Scientist: The target is the U-box domain of U-box domain-containing protein 38 from Arabidopsis thaliana, and the binder is a helical minibinder of 79 residues.

Target sequence: QPPVEFLCPISKSVMSDPVVVSSGQTFERVCVQVCRDLNFIPKLNDDEESLPDFSNIIPNLNMKSTIDTWCDTVGVS

Starting binder: PSREFRRVARRLRRAIREYRRRPSFMLFLRMIVYLRKLIAIARREGGEGKEEILRLLRAIAPYLSPAEAEGLRRKARQV

Computed backbone of the complex, before any changes:
């Protein structure tokens, strides 16, 4: 029911702390941290060209604001 | 505990059941992520849910290296 762009590609859950990774995708911060701790890069689909690059992350404050507004509007926490 | 906490806990319990039936690295990854997310939620919410976190950690601990298990136990105790 949430827009797919609000879901972390790894957890499949609405992101509470979205971050943009070096390859341009947005993930839940904790998902990226766990992947880095495990020295693992997930293959999120079968395309070879879509492997994420977790070397750097920055907060996605626009996404967080959009998600927070959506959650307030529909009453989802 | 909050609705958010309960939702993530349900997802973790489902991932554990699925992993036990048919292990995969993606399910393993999700179990770790969900547990870390529960810890973060509980810290935000004044420690509510700590007992459930410790119980869930005990359930996934057999699948963790000793270092992974100890790291997560340390984080959970600080909730």
């Amino acid at each position: 029911q949430p827009p797919v762009e609000f879901l972390c590609p790894i957890s499949k859950s609405v992101m509470s702390d979205p971050v943009v990774v070096s390859s341009g995708q947005t993930f839940e911060r904790v998902c990226v941290q766990v992947c880095r701790d495990l020295n693992f890069i997930p293959k999120l689909n079968d395309d070879e060209e879509s492997l994420p690059d977790f070397s750097n992350i920055i907060p996605n404050l626009n996404m967080k604001s959009t998600i927070d507004t959506w959650c307030d509007t529909v009453g989802v926490s | 505990p909050s609705r958010e906490f309960r939702r993530v806990a349900r997802r973790l319990r489902r991932a554990i059941r699925e992993y036990r039936r048919r292990p995969s690295f993606m399910l393993f990854l999700r179990m770790i992520v969900y547990l870390r997310k529960l810890i973060a939620i509980a810290r935000r919410e004044g420690g509510e849910g700590k007992e459930e976190i410790l119980r869930l950690l005990r359930a996934i601990a057999p699948y963790l290296s000793p270092a992974e298990a100890e790291g997560l136990r340390r984080k959970a105790r600080q909730v």

Where does the binder sit?

Colleague: Its second helix lies across a hydrophobic patch formed by target I10, C31, V34, C35 and F40, bordered by polar S11 and S13 and acidic E28 and D37. All structures and binding outcomes here are predictions, with no experimental measurements behind them.

Scientist: With that binder as our template, what does R36Y do?

Colleague: It is predicted to strengthen binding, and becomes the template. The arginine, in helix 2, rests on target V34, hydrogen-bonds to Q33 and forms a salt bridge with D37. Tyrosine lies against V30, V34 and D37 and hydrogen-bonds to D37. Its ring probably covers the valines better while still giving the aspartate a polar partner.

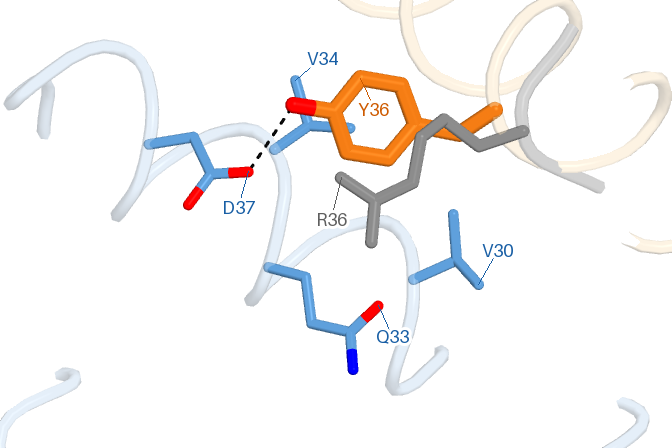
R36Y beside target V30, Q33, V34 and D37, with the old side chain gray, the new one orange and target residues blue. Throughout, dashed lines are the polar contacts of just the one model drawn; some don't hold up in repeat predictions, and the text doesn't count them.

Scientist: How about R11K/Y36F/E68F?

Colleague: That design ranks far lower, and has no reliable bound arrangement. In the template, binder R11 grazes target S13 and binder E68 leans on target L38. Y36F removes the hydroxyl available to target D37, which may matter, but the three replacements cannot be separated.

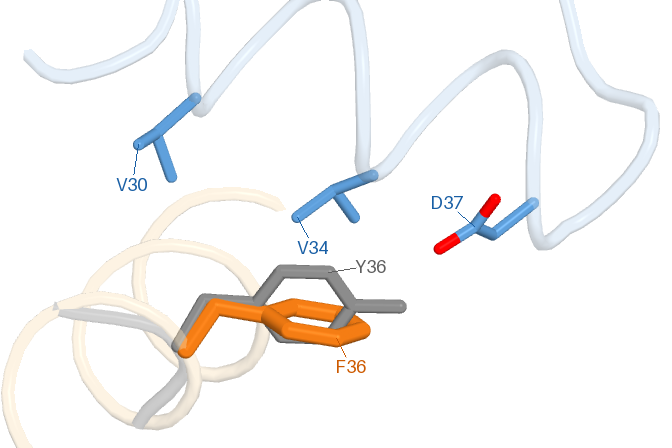
Y36F laid onto the earlier design's pose, near target V30, V34 and D37.

Scientist: And F25Y/Y36E?

Colleague: Predicted affinity falls sharply, and the binder's placement becomes uncertain. Glutamate would exchange the ring over target V30 and V34 for a negative charge near D37, so repulsion is plausible. F25Y also adds a hydroxyl where the template meets nonpolar target F40 and P42.

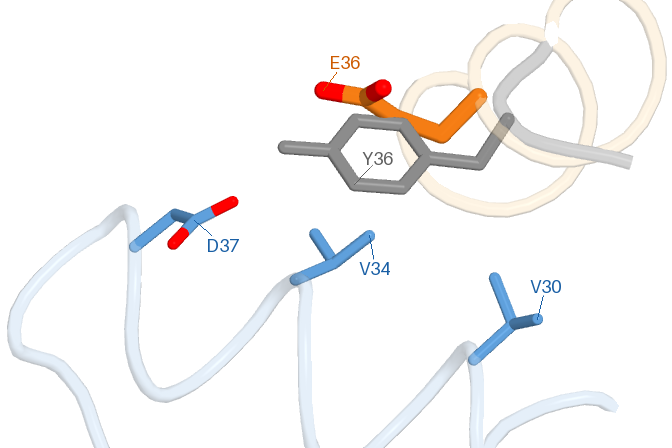
Y36E with target V30, V34 and D37.

Scientist: What happens with R30E/I32M/V33N?

Colleague: It is much less likely to bind, by the model, and yields no trustworthy complex. The template's I32 and V33 both touch target V34, and V33 also meets C31, while binder R30 only skims the loop from target I10 to K12. Polar asparagine may be a poor match for that hydrophobic center, though it is not changed alone.

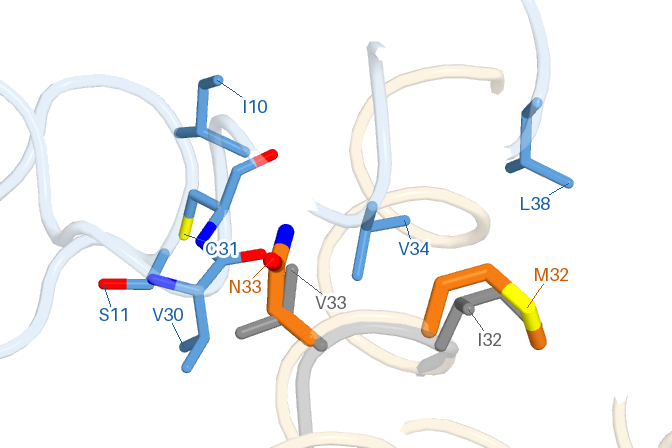
V33N and I32M near target C31, V34 and L38.

Scientist: What about M26F/R30E?

Colleague: This pair is predicted to bind worse. Binder M26 sits against target I10, which the phenylalanine hardly reaches, and glutamate loses the arginine's faint contact with target I10, S11 and K12. A looser hold on this loop could explain it.

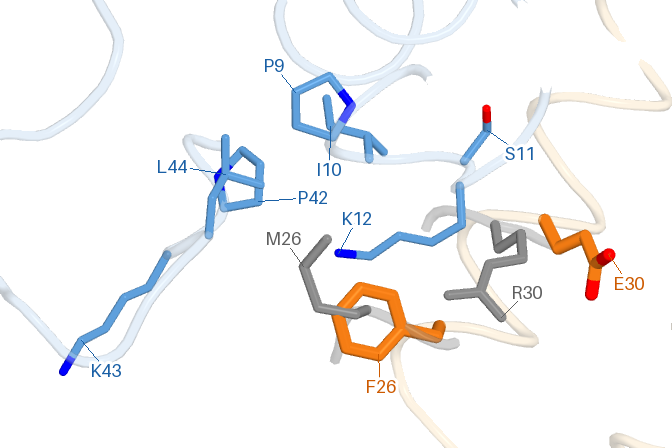
M26F and R30E near target I10, S11, K12 and P42.

Scientist: How does K37M/G71V fare?

Colleague: Predicted affinity rises, and both replacements enter the template. Binder position 37 trades a salt bridge with target E28 for methionine packing on V30. In helix 4, valine reaches target D37 and L38, where glycine has no lasting contact. Added nonpolar contact at either position may outweigh the lost charge pair.

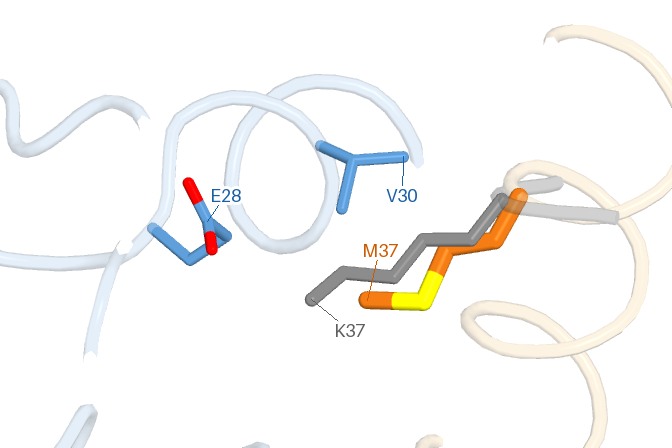
K37M with target E28 and V30.

Scientist: What comes of F25V/F28V?

Colleague: The design ranks higher and is carried forward. Both phenylalanines touch target F40 in the earlier template. Binder V25 keeps that contact but gives up target P42, and binder V28 has no steady partner. Meanwhile, binder M26 settles onto target P42 and binder R30 onto target S11. Less bulk perhaps lets helix 2 seat more comfortably.

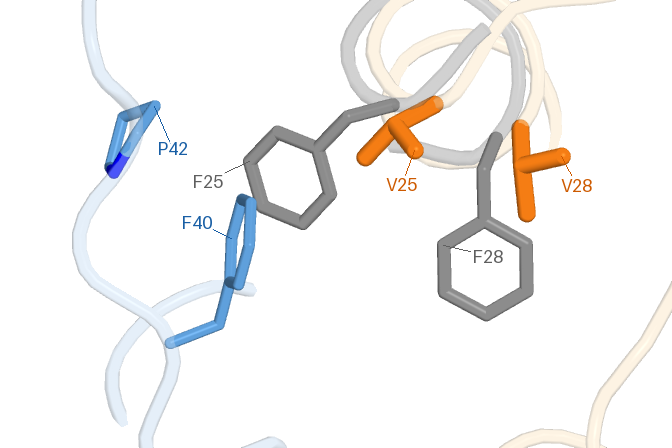
F25V and F28V beside target F40 and P42.

Scientist: And A15V/Y34F/L35F?

Colleague: It is predicted to bind better, so it takes over as the template. The contacts do not explain why. Binder F34 loses the tyrosine's hydrogen bond to the backbone of target S11 and only brushes S11 and S13, while binder E68 loosens from target L38. Binder positions 15 and 35 make no steady target contact before or after.

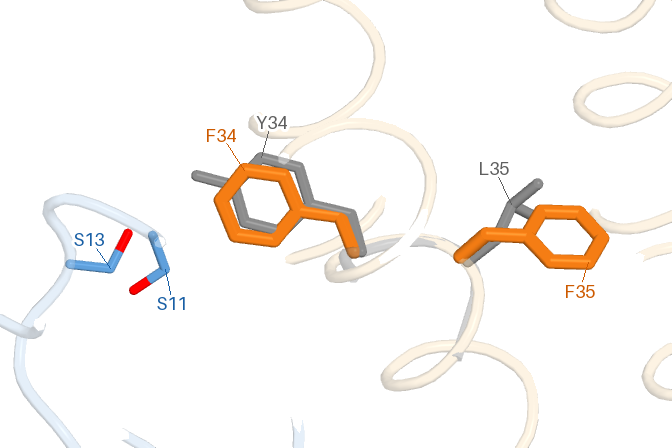
Y34F and L35F with target S11 and S13.

Scientist: What does L29F do on its own?

Colleague: It is predicted to weaken binding greatly. Binder L29 nestles among target I10, C35, F40 and P42. Phenylalanine gains V34 but loses P42, and its neighbors let go too: binder V25, M26 and R30 stop packing against target F40, P42 and I10, respectively. The pocket seems to suit leucine's particular shape.

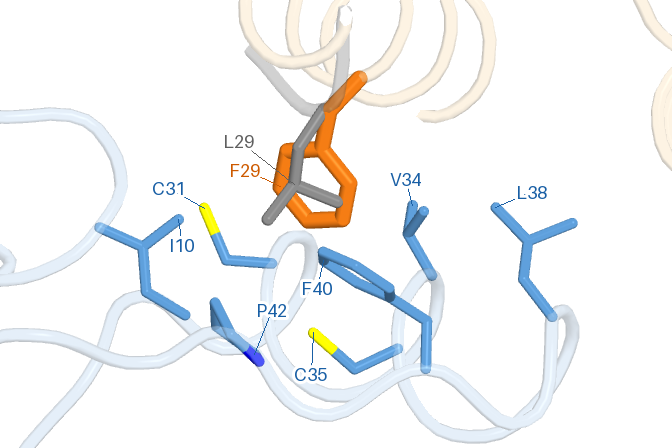
L29F among target I10, V34, C35, F40 and P42.

Scientist: How about R7L/M26L/L29M?

Colleague: This design ranks much lower. Methionine at binder position 29 touches target L38 and F40, abandoning I10, C35 and P42. Binder L26 still meets target P42, and R7L loses only a glancing contact with target S77. The poorer fit of an unbranched chain at 29 is the likeliest cause, though it is not isolated.

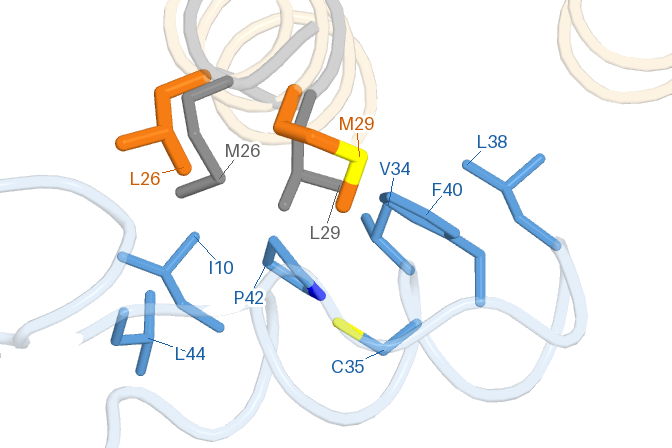
L29M and M26L near target I10, C35, L38, F40 and P42.

Scientist: What is the outcome for L29K/Y36K/E68K?

Colleague: By the model, it is far less likely to bind, and no dependable pose emerges. Lysines would put a charge in the hydrophobic pocket by target F40 and remove the ring covering V30 and V34, both plausibly costly. Binder E68 has only a faint contact with target L38 to lose.

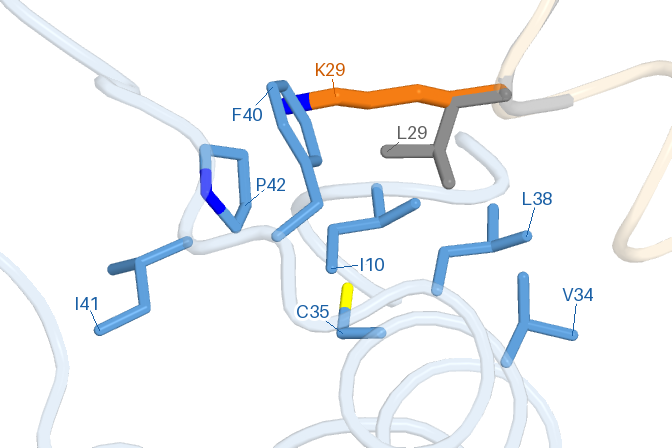
L29K laid onto the earlier design's pose, among target I10, C35, F40 and P42.

Scientist: And for R11E/Y36M?

Colleague: Predicted affinity falls. Methionine keeps target V34 but loses V30 and the hydrogen bond to D37, suggesting that it does only part of the tyrosine's job. Binder I32 also comes off target L38, although binder F34 gains packing on target S13. Either residue at binder position 11 merely grazes S13.

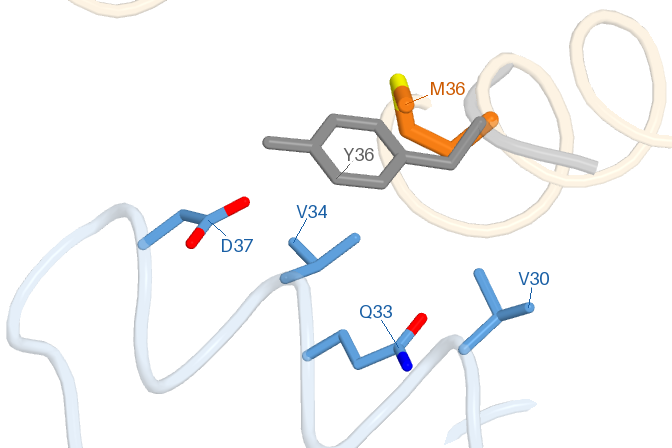
Y36M beside target V30, Q33, V34 and D37.

Scientist: Where does R11K/A40G/E70R land?

Colleague: It ranks higher and becomes the template. The lysine in helix 1 hydrogen-bonds to target S13, which the arginine scarcely touches, while binder positions 40 and 70 remain without steady target contacts. That bond may help, but cannot take sole credit. The result also hints that R11K is not the problem in R11K/Y36F/E68F.

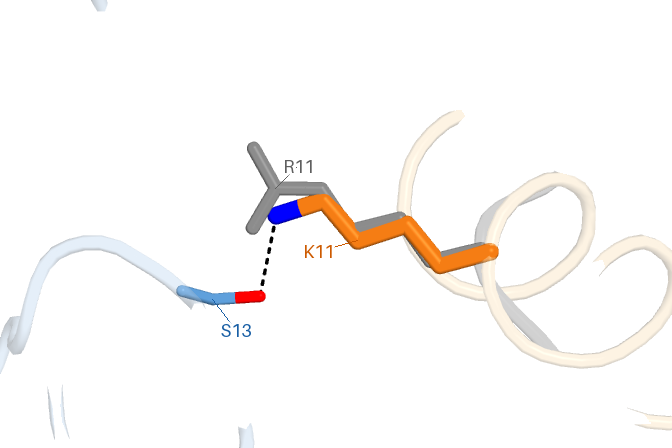
R11K with target S13.

Scientist: What about R30I/E68V/V71Y?

Colleague: The design is predicted to bind far worse. Isoleucine keeps the arginine's contact with target I10 but loses K12. Binder Y71 hydrogen-bonds to target D37 instead of resting on L38, and binder K11 loses its bond to target S13. New packing by binder V68 on target L38 and binder M26 on target I10 apparently cannot compensate.

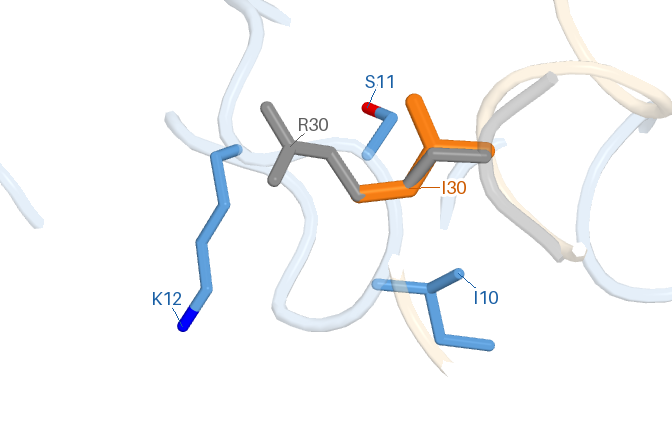
R30I beside target I10, S11 and K12.

Scientist: How does L29E/Y36F compare with the template?

Colleague: Predicted affinity falls steeply, leaving no credible binding mode. Burying glutamate among target I10, C35, F40 and P42 would mean stripping water from a charge, and phenylalanine cannot supply tyrosine's hydrogen bond to target D37. Either could contribute.

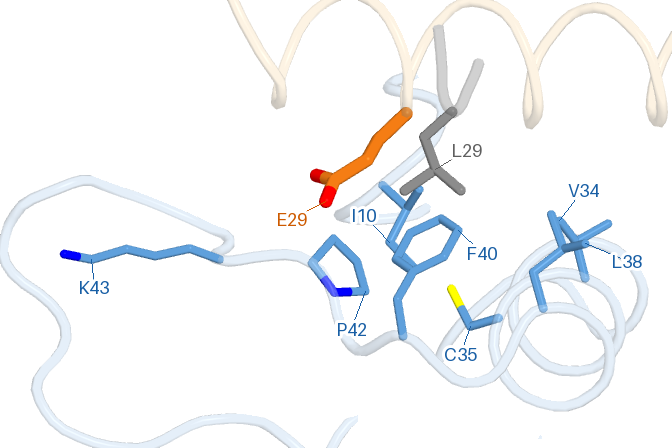
L29E among target I10, C35, F40 and P42.

Scientist: And R7Q/F34I/V71A?

Colleague: These replacements are predicted to weaken binding severely. Isoleucine loses the phenylalanine's packing on target S11, alanine hardly reaches target L38, and glutamine drops a marginal contact with target S77. Binder V25 and L29 also leave target F40, and binder M26 leaves P42, so trimming the edges may unseat the center.

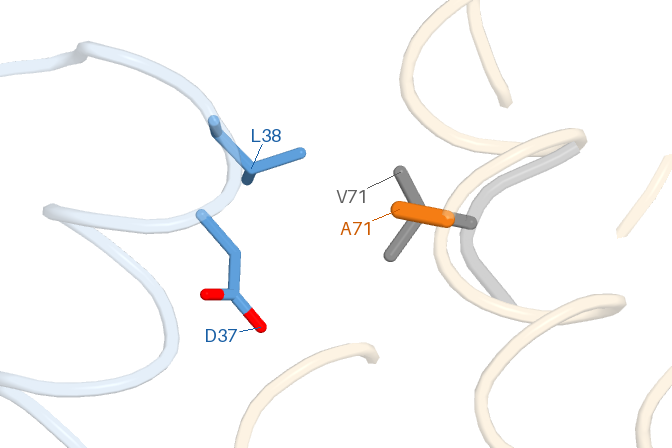
V71A with target D37 and L38.

Scientist: Which design is best overall?

Colleague: The template that includes R11K/A40G/E70R, which ranks far higher than the starting binder. It also carries R36Y, K37M/G71V, F25V/F28V and A15V/Y34F/L35F, and its interface is predicted with confidence.

Final binder: PSREFRRVARKLRRVIREYRRRPSVMLVLRMIVFFYMLIGIARREGGEGKEEILRLLRAIAPYLSPAEARVLRRKARQV

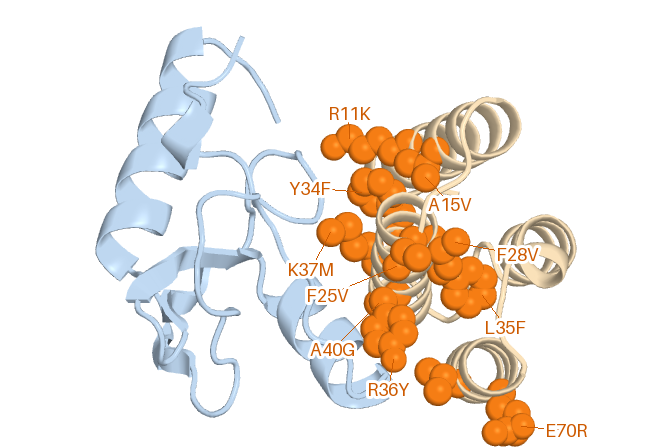
The whole final complex, with the target pale blue, the binder pale orange and side chains that differ from the start as orange spheres.

Scientist: So what does this target want from a binder?

Colleague: The predictions favor a closely fitted, mostly hydrophobic face on helix 2. Single replacements give the clearest evidence: leucine at binder position 29, among target I10, C35, F40 and P42, and tyrosine at 36, covering target V30 and V34 while hydrogen-bonding to D37. Between them, aliphatic binder I32 and V33 cover target C31, V34 and L38.

The surrounding preferences are less certain, because those replacements come in groups. The favored binder has nonpolar V25 and M26 on target F40 and P42, methionine at 37 on target V30, and valine at 71 on target L38. Binder K11, R30 and F34 hold the loop from target I10 to S13 with a hydrogen bond, a long side chain and a ring.

The predictions argue against an aromatic residue at binder position 29 and, more tentatively, against methionine or a charge there, a polar residue at 33, or giving up R30 or Y36.